Side-chain replacements in a minibinder against an AttH domain-containing protein

The target, an AttH domain-containing protein from Gammaproteobacteria: MITENDVYFHPPTSDHYTWAETNYFGFYVAEENIHVGAYVQAKPNLGAVLSSVTIFDGISNTPHEVLYSDCHMHLPMPEGNLDDFKLENGLAITCTKPVMDYHLRFDDKNGVSFDVKYKALMEPYDIHDPKMDPLADRIQDADVISNAAYAGHWDQSGHVTGTLNIRGKIYAVDCVSSMDHSWGLRDEKQLKNFCWMNANFENDTSIHCLYLVDPEQLDNYPTIVHGYVREGSEVFGLKSGSGKVHRNGYLHQFFDLEVEDVRGKVHNFTGTPMTSNPWLAWPLMFLTHSFCRWDKGGIKGWGEVQDLCKEDFNAKIK

The starting design, a 64-residue minibinder: RIDDLDEDILDRILDEIYEDGDYNNYYEIEIDGETYYVLVREYDGYLALYIFFKKKVFEYEVEL

The predicted pose of the binder on its target:
């Protein structure tokens, strides 16, 4: 169970250099096809923080052709805690309601900035709590994704409002998006291929889950690890799911996804990437990031996909 | 980053990286009973090295 104290750094379980604690926040301006990802990976045993702020607005298979990338492999550990900190790259995150509401600010002092407020639409979705997630016991009993790397993890849907300034063009941000918070021994080369995604529909519904990616057939998402459907203030865990992705190389072209919640309700939805790019979120691995328009039974939505297909990405990036 | 590494230590780190040949990796390298953690990234024409030792970071760019 996630509590208010989980907003703070968790004590490392060892002095191992792979211990990391992470926060990710996504938000977007749908009418402009712009998506922003803000990422923090703290490594207190090394005394360093990895951070990226990435802005996507197009389709490119070249790793450095995103609209904007501020990526640092190490920054000093901040003086504050994860509830209130500022990094030397200009990213500042202040939790205004523990594990629920956040104020996200960025200013690169070179014309790119944002000032947005994230307000949770739900309680933290603890993937290890069997009262929330029907697959929680499977994660504990089998090393489905990597138990050491995900010692704790929650996902959450939230309403993001504020402003984004890109070199003098000011955008109003008003969207439903997602965040996560993880801690554990993060060995990047040991992680399984996965797809982390969210879809936020105009009828106040969100679908968030993590699919496994079939390592032998990268267009196939054979199963899920965890996830939820949010309908207004009600949240239902997912008990199964699968999907297909059509690719051009590692880029996404189309998603055909399915999940089934604990009520036995099946949700089928399709997605069209409005942006698709390699994403340099991790030092040794590239993910494919897409900002997507979703359709579920004729109801429009927006969200993102981040998938890791290690063999394909490593071969292409080298 | 306050100090540069001893040139001998850096050379020995580079020798291990070159011998292994994986220029996009973390290395754990023991030298004289001390452990150095090295993140190596390959860029066009050079390697970027981030060497973590006793919570200090030493950065190098090495031409290929």
């Amino acid at each position: 169970m996630i509590t208010e104290n989980d907003v703070y750094f968790h004590p490392p379980t060892s002095d191992h250099y792979t211990w990391a604690e992470t926060n990710y926040f996504g938000f977007y301006v749908a009418e402009e096809n712009i998506h922003v990802g803000a990422y923090v990976q703290a490594k207190p045993n090394l005394g360093a923080v990895l951070s990226s702020v990435t802005i996507f607005d197009g389709i490119s298979n070249t790793p450095h052709e995103v609209l904007y990338s501020d990526c640092h492999m190490h920054l000093p550990m901040p003086e504050g805690n994860l509830d209130d900190f500022k990094l030397e790259n200009g990213l500042a995150i202040t939790c205004t309601k523990p594990v629920m509401d956040y104020h996200l600010r960025f200013d690169d002092k070179n014309g790119v900035s944002f000032d947005v407020k994230y307000k949770a639409l739900m309680e933290p979705y603890d993937i290890h709590d069997p009262k929330m997630d029907p697959l929680a016991d499977r994660i504990q009993d089998a090393d489905v994704i990597s138990n050491a790397a995900y010692a704790g993890h929650w996902d959450q849907s939230g309403h993001v409002t504020g402003t984004l300034n890109i070199r003098g063009k000011i955008y109003a941000v008003d969207c439903v998006s997602s965040m996560d918070h993880s801690w554990g021994l993060r060995d990047e080369k040991q992680l399984k291929n996965f797809c982390w995604m969210n879809a936020n529909f105009e009828n106040d519904t969100s679908i968030h889950c993590l699919y496994l990616v079939d390592p032998e057939q990268l267009d196939n998402y054979p199963t899920i690890v965890h996830g939820y459907v949010r309908e207004g203030s009600e949240v239902f865990g997912l008990k199964s799911g699968s999907g297909k992705v059509h690719r051009n190389g590692y880029l996404h072209q189309f998603f055909d996804l399915e999940v089934e919640d604990v009520r036995g309700k099946v949700h089928n939805f399709t997605g069209t990437p409005m942006t698709s790019n390699p994403w340099l979120a991790w030092p040794l691995m590239f993910l494919t990031h897409s900002f997507c328009r979703w359709d579920k039974g004729g109801i429009k939505g927006w969200g993102e996909v981040q998938d890791l297909c290690k063999e394909d990405f490593n071969a292409k990036i080298k | 980053r306050i100090d540069d590494l001893d040139e001998d230590i850096l050379d020995r780190i580079l020798d291990e990286i070159y011998e292994d040949g994986d220029y996009n990796n973390y290395y754990e390298i023991e030298i004289d009973g001390e452990t150095y953690y090295v993140l190596v990234r390959e860029y066009d024409g050079y390697l970027a090295l981030y060497i973590f030792f006793k919570k200090k970071v030493f950065e190098y760019e090495v031409e290929l």

The site is built largely from target loops, including Tyr17, Pro44 to Leu46, Met73, His74, Pro283 and Leu284. Gly47 and Ala48 contribute from a strand, and Lys189 and Ile317 from helices. The binder faces this surface with four strands and their loops, presenting Tyr26 on strand 1, Tyr37, Leu39 and Arg41 on strand 2, Tyr50 and Phe52 on strand 3, and Val57 and Glu59 on strand 4.

Every structure and binding outcome here is computed rather than measured. Each candidate is made from the best design so far and compared with it, and replacements always refer to binder residues.

Candidate 1. Arg41His+Val57Ala likely makes the binder neither tighter nor looser. On strand 2, Arg41 donates a hydrogen bond to the backbone of target Pro283, whereas the shorter histidine only grazes that residue. Alanine still packs against target His74, as valine does, although binder Glu59 stops packing there. The lost contacts appear to cost little. The starting design remains the best design so far.

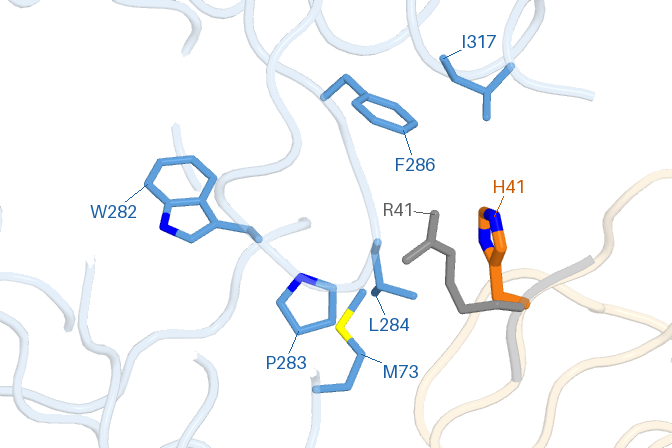
Arg41His near target Met73, Pro283 and Leu284, with the old side chain gray, the new one orange and target residues blue. The close-ups each come from a single predicted structure, whose polar contacts are dashed; the text counts only contacts that most of the models share.

Candidate 2. The Asn24Leu+Arg41Met+Val57Tyr+Glu59Arg form is predicted to grip the target far less tightly. No reliable bound arrangement emerges, so only the old contacts offer clues. Methionine cannot reproduce Arg41's hydrogen bond, arginine reverses the charge where Glu59 hydrogen-bonds to target His74, and tyrosine adds bulk beside that same histidine. Loop residue Asn24 bonds to target Lys189 through backbone, which leucine could in principle preserve. The set is dropped.

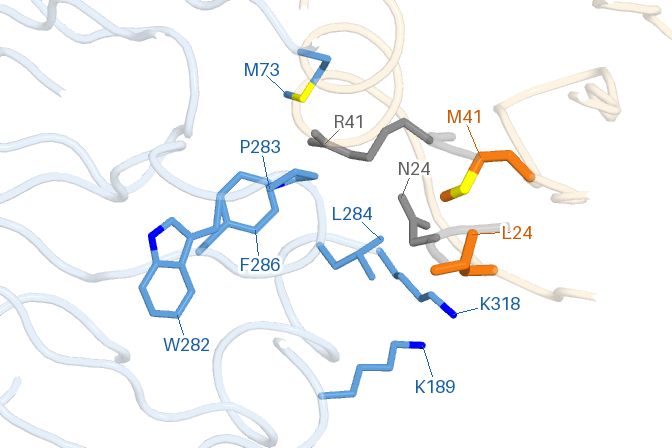
Asn24Leu+Arg41Met laid onto the earlier pose, near target Lys189, Pro283 and Leu284.

Candidate 3. For Asn25Gln+Val40Ile, the predicted binding verdict is unfavorable. Asn25 on strand 1 only brushes target Lys189 and Leu284, and Val40 on strand 2 only brushes Leu284. Each replacement adds a single carbon, yet the model can no longer place the binder with confidence. Such marginal contacts do not explain the loss, and neither change is kept.

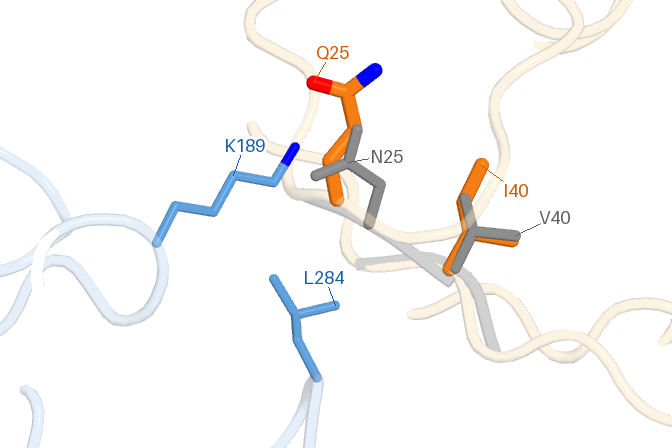
Asn25Gln+Val40Ile beside target Lys189 and Leu284.

Candidate 4. Consider Asn25Asp+Tyr26Phe+Arg41His+Val57Ala, which is expected to improve binding. Asp25 forms a salt bridge with target Lys189, while binder Asp22 and Asn24 give up their bonds to that lysine. Phe26 keeps the tyrosine's packing on target Tyr17, but loses its hydrogen bond to target Lys43 and its packing on Pro283 and Leu284. His41 and Ala57 behave as in candidate 1. Since that pair was neutral, the gain plausibly comes from position 25, position 26 or both, perhaps through a better-placed negative charge. All four replacements are carried forward in the new best design so far.

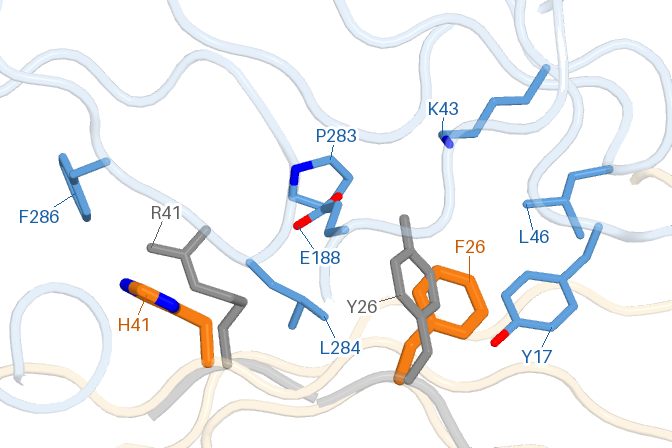
Tyr26Phe+Arg41His near target Tyr17, Lys43, Pro283 and Leu284.

Candidate 5. The likely effect of Phe26Tyr+Phe52Gln+Lys55Asn+Lys56Gln is that binding gets much weaker. The complex has no dependable pose. Before the change, Phe52 lies against target Leu46, Ala48 and His74, loop residue Lys55 against Leu46 and Gly47, and Lys56 at the fringe of Leu46. Tyr26 merely restores a starting residue, so a stronger suspect is the exchange of the Phe52 ring for a polar amide on a largely nonpolar patch. All four are discarded.

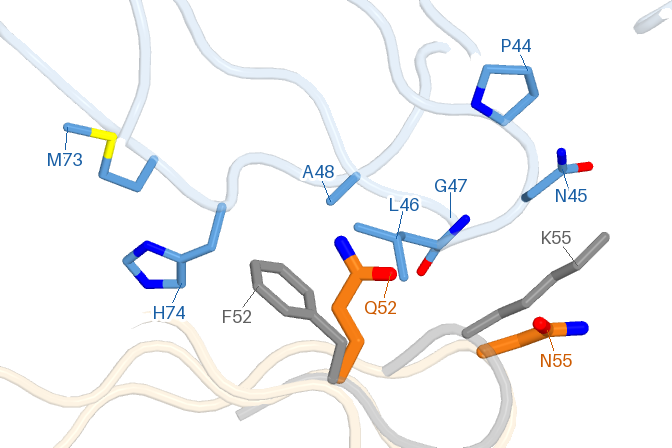
Phe52Gln+Lys55Asn laid onto the earlier pose, near target Leu46, Gly47, Ala48 and His74.

Candidate 6. The variant Phe52Tyr+Glu59Tyr is modelled as strongly stabilizing for binding. Tyr52 keeps the ring against target Leu46 and Ala48, ceases to pack on His74, and gains a hydrogen bond to the backbone of Met73. Tyr59 gives up the glutamate's hydrogen bond to His74 but still packs on it, now with a broad aromatic side chain. Tyrosine may suit this region because it can both cover surface and bond to exposed backbone. Neither replacement is tested alone, so they share the credit, and both enter the best design so far.

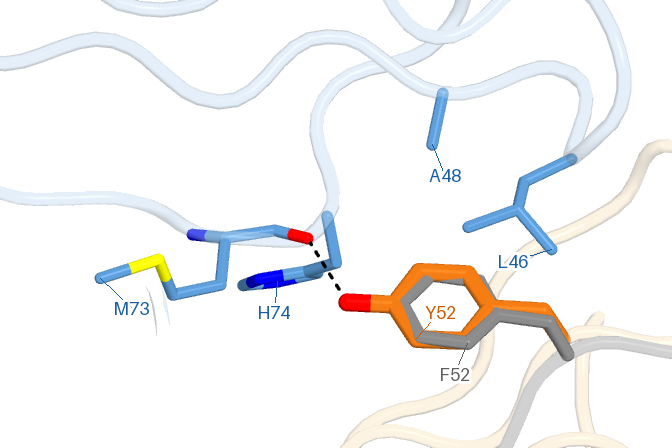
Phe52Tyr among target Leu46, Ala48, Met73 and His74.

Candidate 7. Tyr37Asp+Tyr43Trp+Tyr52His+Ala57Leu likely makes the binder much looser. With no trustworthy pose, the reasons must be inferred. Aspartate puts a charge where the Tyr37 ring covers target Tyr17 and Leu46. Histidine is probably too short to reproduce the bond from Tyr52 to target Met73, and leucine may crowd target His74. Binder Tyr43 has no persistent target contact to lose. Nothing is carried forward.

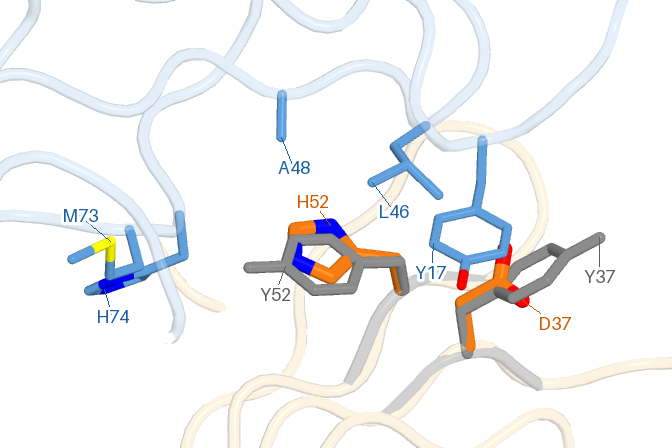
Tyr52His+Tyr37Asp laid onto the earlier pose, near target Tyr17, Leu46, Ala48 and Met73.

Candidate 8. The Asp22Leu+Tyr50Lys+Tyr52Gly+Lys55Arg form is expected to hold the target far less tightly. Its position on the target is uncertain. Both tyrosines of strand 3 disappear: Tyr50, which covers target Met73 and His74, becomes a flexible cation, and Tyr52 loses its whole side chain. That seems more disruptive than altering Asp22, now without a lasting contact, or keeping a positive charge at 55, where lysine bonds to the backbone of target Pro44. The candidate is set aside.

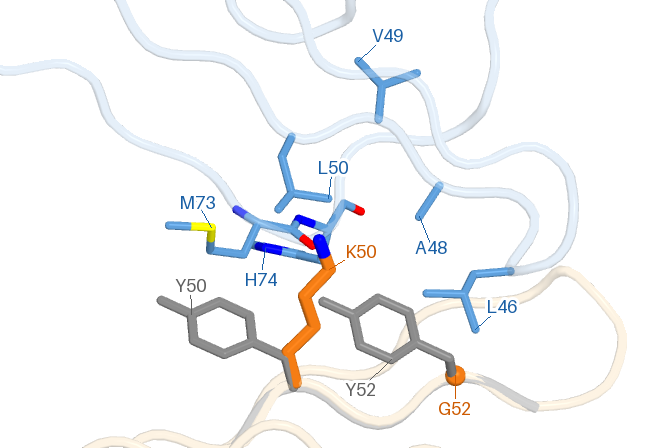
Tyr50Lys+Tyr52Gly laid onto the earlier pose, near target Leu46, Ala48, Met73 and His74.

Candidate 9. Looking at Tyr50Ala+Tyr59Phe, the computed verdict is strongly unfavorable. Phe59 still packs on target His74, but Ala50 scarcely reaches Met73 or His74, both of which the tyrosine covers. The missing ring at 50 is the more evident explanation, although a cost from removing the hydroxyl at 59 cannot be excluded. Both tyrosines stay.

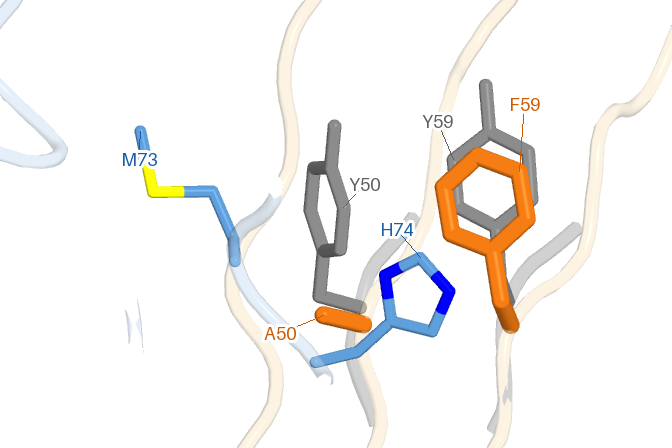
Tyr50Ala+Tyr59Phe beside target Met73 and His74.

Candidate 10. Consider Asn24Ile+Phe26Gln+Leu39Tyr+Glu61Gln, which is predicted to worsen binding greatly. The binder shifts on the target. Gln26 hydrogen-bonds to target Tyr17, Asp187 and the backbone of Glu188, and Ile24 rests on Leu284 where asparagine met Ile317. Tyr39 keeps target Pro283 and Leu284 but trades Met73 for Tyr17, while position 61 stays out of steady contact. Meanwhile binder Tyr50 and Tyr59 both stop packing on target His74. The new hydrogen bonds apparently cannot repay the lost packing, and the set is dropped.

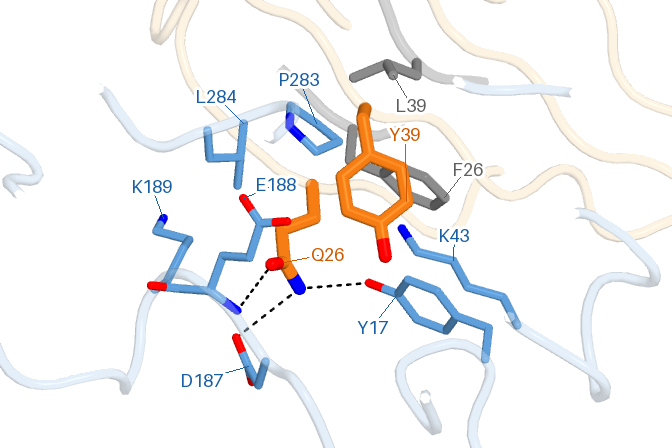
Phe26Gln+Leu39Tyr near target Tyr17, Asp187, Glu188, Pro283 and Leu284.

Candidate 11. The likely effect of Asp22Val+Leu39Arg is much weaker binding. The model finds no convincing placement for the binder. Loop residue Asp22 makes no steady contact, whereas Leu39 nestles among target Met73, Pro283 and Leu284. Burying a charged arginine among these nonpolar side chains would be costly, making it the likelier cause. Neither replacement is retained.

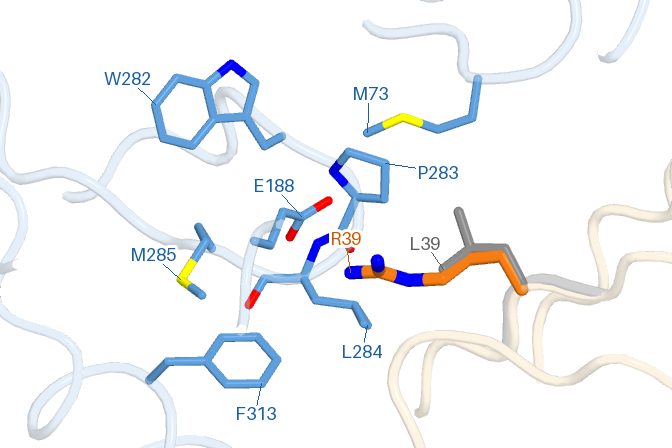
Leu39Arg laid onto the earlier pose, near target Met73, Pro283 and Leu284.

Candidate 12. The variant Leu39Tyr+Tyr59Leu is modelled as strongly destabilizing for binding. Tyr39 packs on target Pro283 and Leu284 but, as in candidate 10, loses Met73. Leu59 still touches target His74, though without an aromatic face. A poorer fit at either position could account for the result, so this exchange of side chains shows that shape may matter even where contact survives. The best design so far is unchanged.

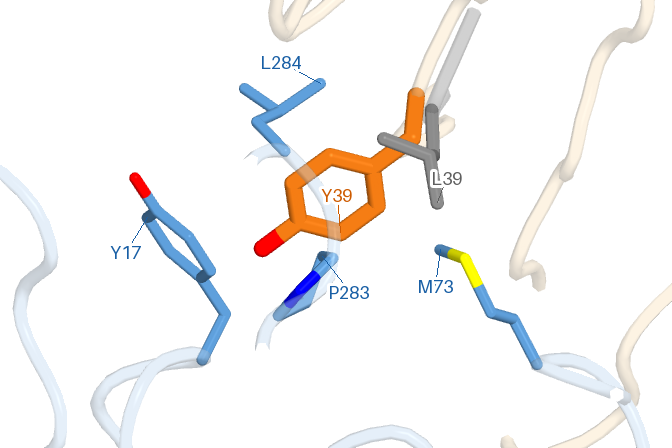
Leu39Tyr near target Tyr17, Met73, Pro283 and Leu284.

Candidate 13. Tyr37Met+His41Lys+Lys55Tyr+Ala57Asn likely makes for a far looser binder. Met37 preserves packing on target Tyr17 and Leu46. In the best design so far, His41 packs on target Met73 and bonds to the backbone of Pro283; lysine keeps only the bond. Tyr55 retains target Gly47 but loses Asn45 and the hydrogen bond to Pro44. Asn57 adds bonds to the backbone of target Gly47 and His74, binder Phe26 and Tyr52 gain packing, and Leu39 loses target Leu284. This mixed picture does not readily explain so large a decline. None of the four is kept.

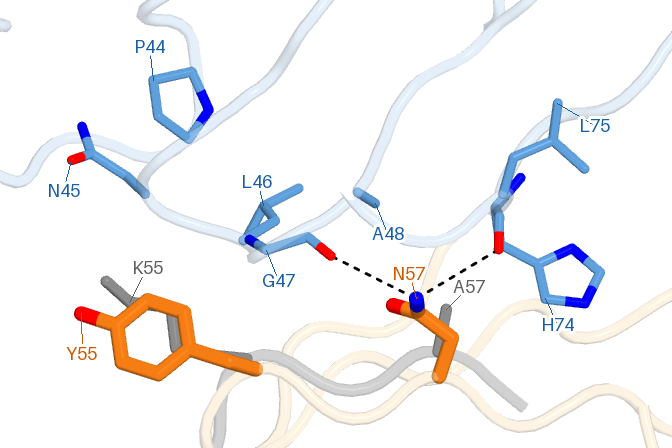
Lys55Tyr+Ala57Asn near target Pro44, Asn45, Gly47 and His74.

Candidate 14. The Leu39Ile+Tyr50Thr form is predicted to grip the target much less tightly. Isoleucine branches closer to the backbone than leucine and keeps only target Pro283, losing Met73 and Leu284. Thr50, like alanine before it, hardly reaches target Met73 or His74. Together they strip packing from Met73, which plausibly explains the loss. Leu39 and Tyr50 remain.

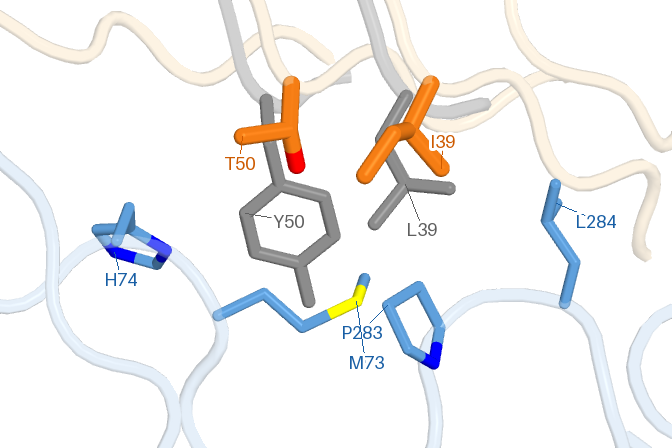
Leu39Ile+Tyr50Thr near target Met73, His74, Pro283 and Leu284.

Candidate 15. For Asn24Asp+Tyr37His, the computed binding verdict is unfavorable. Asp24 leaves target Ile317 and forms a salt bridge with Lys318. His37 still packs on target Tyr17 and Leu46, but with a smaller, more polar ring. An exposed salt bridge at the end of the target chain may be worth too little to offset poorer nonpolar coverage. The pair is not adopted.

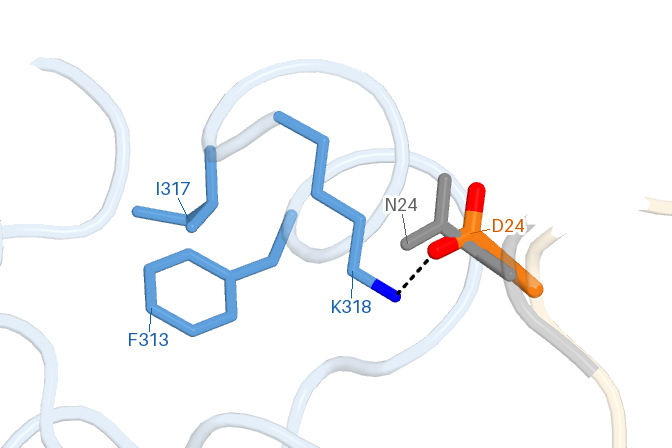
Asn24Asp near target Phe313, Ile317 and Lys318.

Candidate 16. Consider Lys55Thr+Tyr59Thr, which is expected to worsen binding sharply. No bound pose can be trusted. Lys55 uses its length to lie along target Asn45 and Gly47 and bond to the backbone of Pro44, while Tyr59 covers target His74. Threonine is probably too short for either role, and both replacements are dropped.

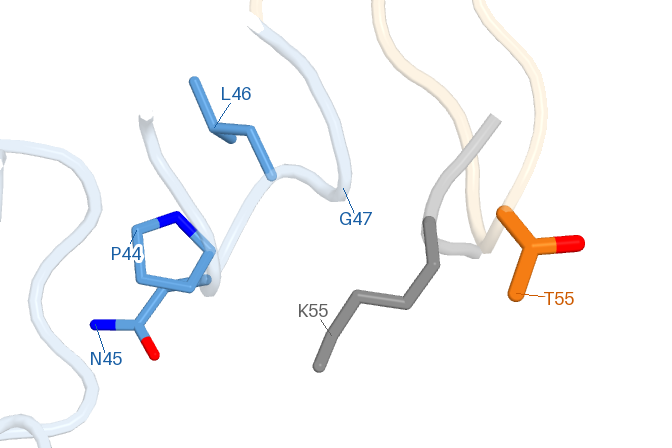
Lys55Thr laid onto the earlier pose, beside target Pro44, Asn45, Leu46 and Gly47.

Candidate 17. The likely effect of Phe26Val+Leu39Ile is that binding gets far weaker. Val26 still touches target Tyr17 and adds Leu284, but offers no ring. Ile39 again keeps Pro283 while losing Met73 and Leu284, which suggests a poor fit for its shape. New hydrogen bonds, from binder Asn24 to the backbone of target Leu284 and from binder Tyr43 to target His64, apparently do not compensate. This pair is discarded too.

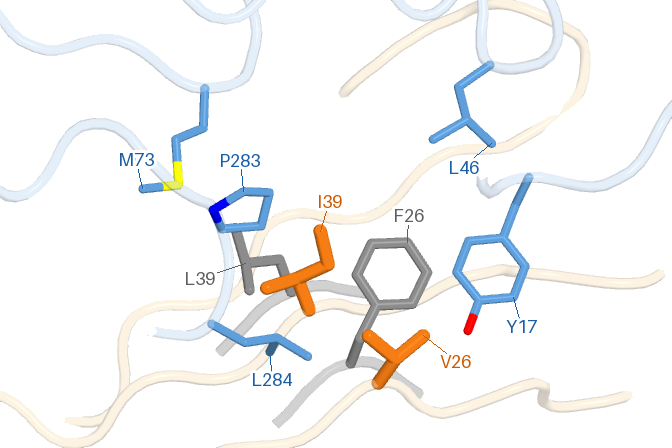
Leu39Ile+Phe26Val near target Tyr17, Met73, Pro283 and Leu284.

The best design overall is candidate 6, carrying Asn25Asp+Tyr26Phe+Arg41His+Phe52Tyr+Val57Ala+Glu59Tyr. It is predicted to bind far better than the starting design, with a confidently modelled interface.

Its sequence: RIDDLDEDILDRILDEIYEDGDYNDFYEIEIDGETYYVLVHEYDGYLALYIYFKKKAFYYEVEL

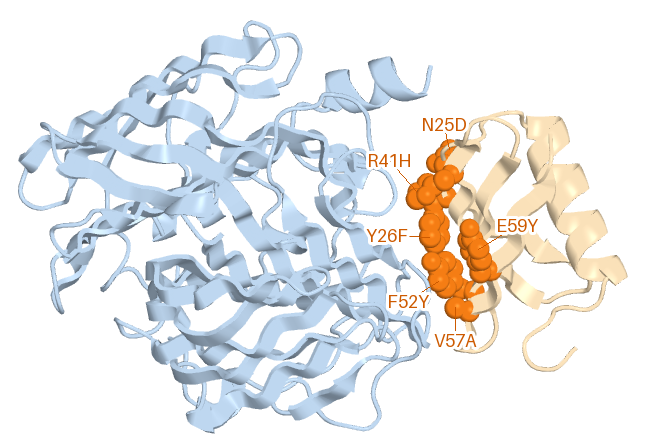
The whole final complex, with the target pale blue, the binder pale orange and side chains that differ from the start as orange spheres.

Because every candidate changes several residues, preferences at single positions are inferences. The predictions favor an aromatic surface around target Met73 and His74: binder Tyr50 covering both, Tyr59 against His74, and Tyr52 packing on Leu46 and Ala48 while bonding to the Met73 backbone. A small side chain suffices at 57. Binder position 39 favors leucine, which spans target Met73, Pro283 and Leu284, with His41 alongside. Rings at binder positions 26 and 37 cover target Tyr17.

Around this core, the predictions favor binder Asp25 opposite target Lys189, and a long lysine at 55 reaching the backbone of target Pro44. They argue against shrinking the interface rings, placing charges on the nonpolar patches, changing the shape of Leu39, and giving up packing for extra hydrogen bonds or salt bridges at the rim.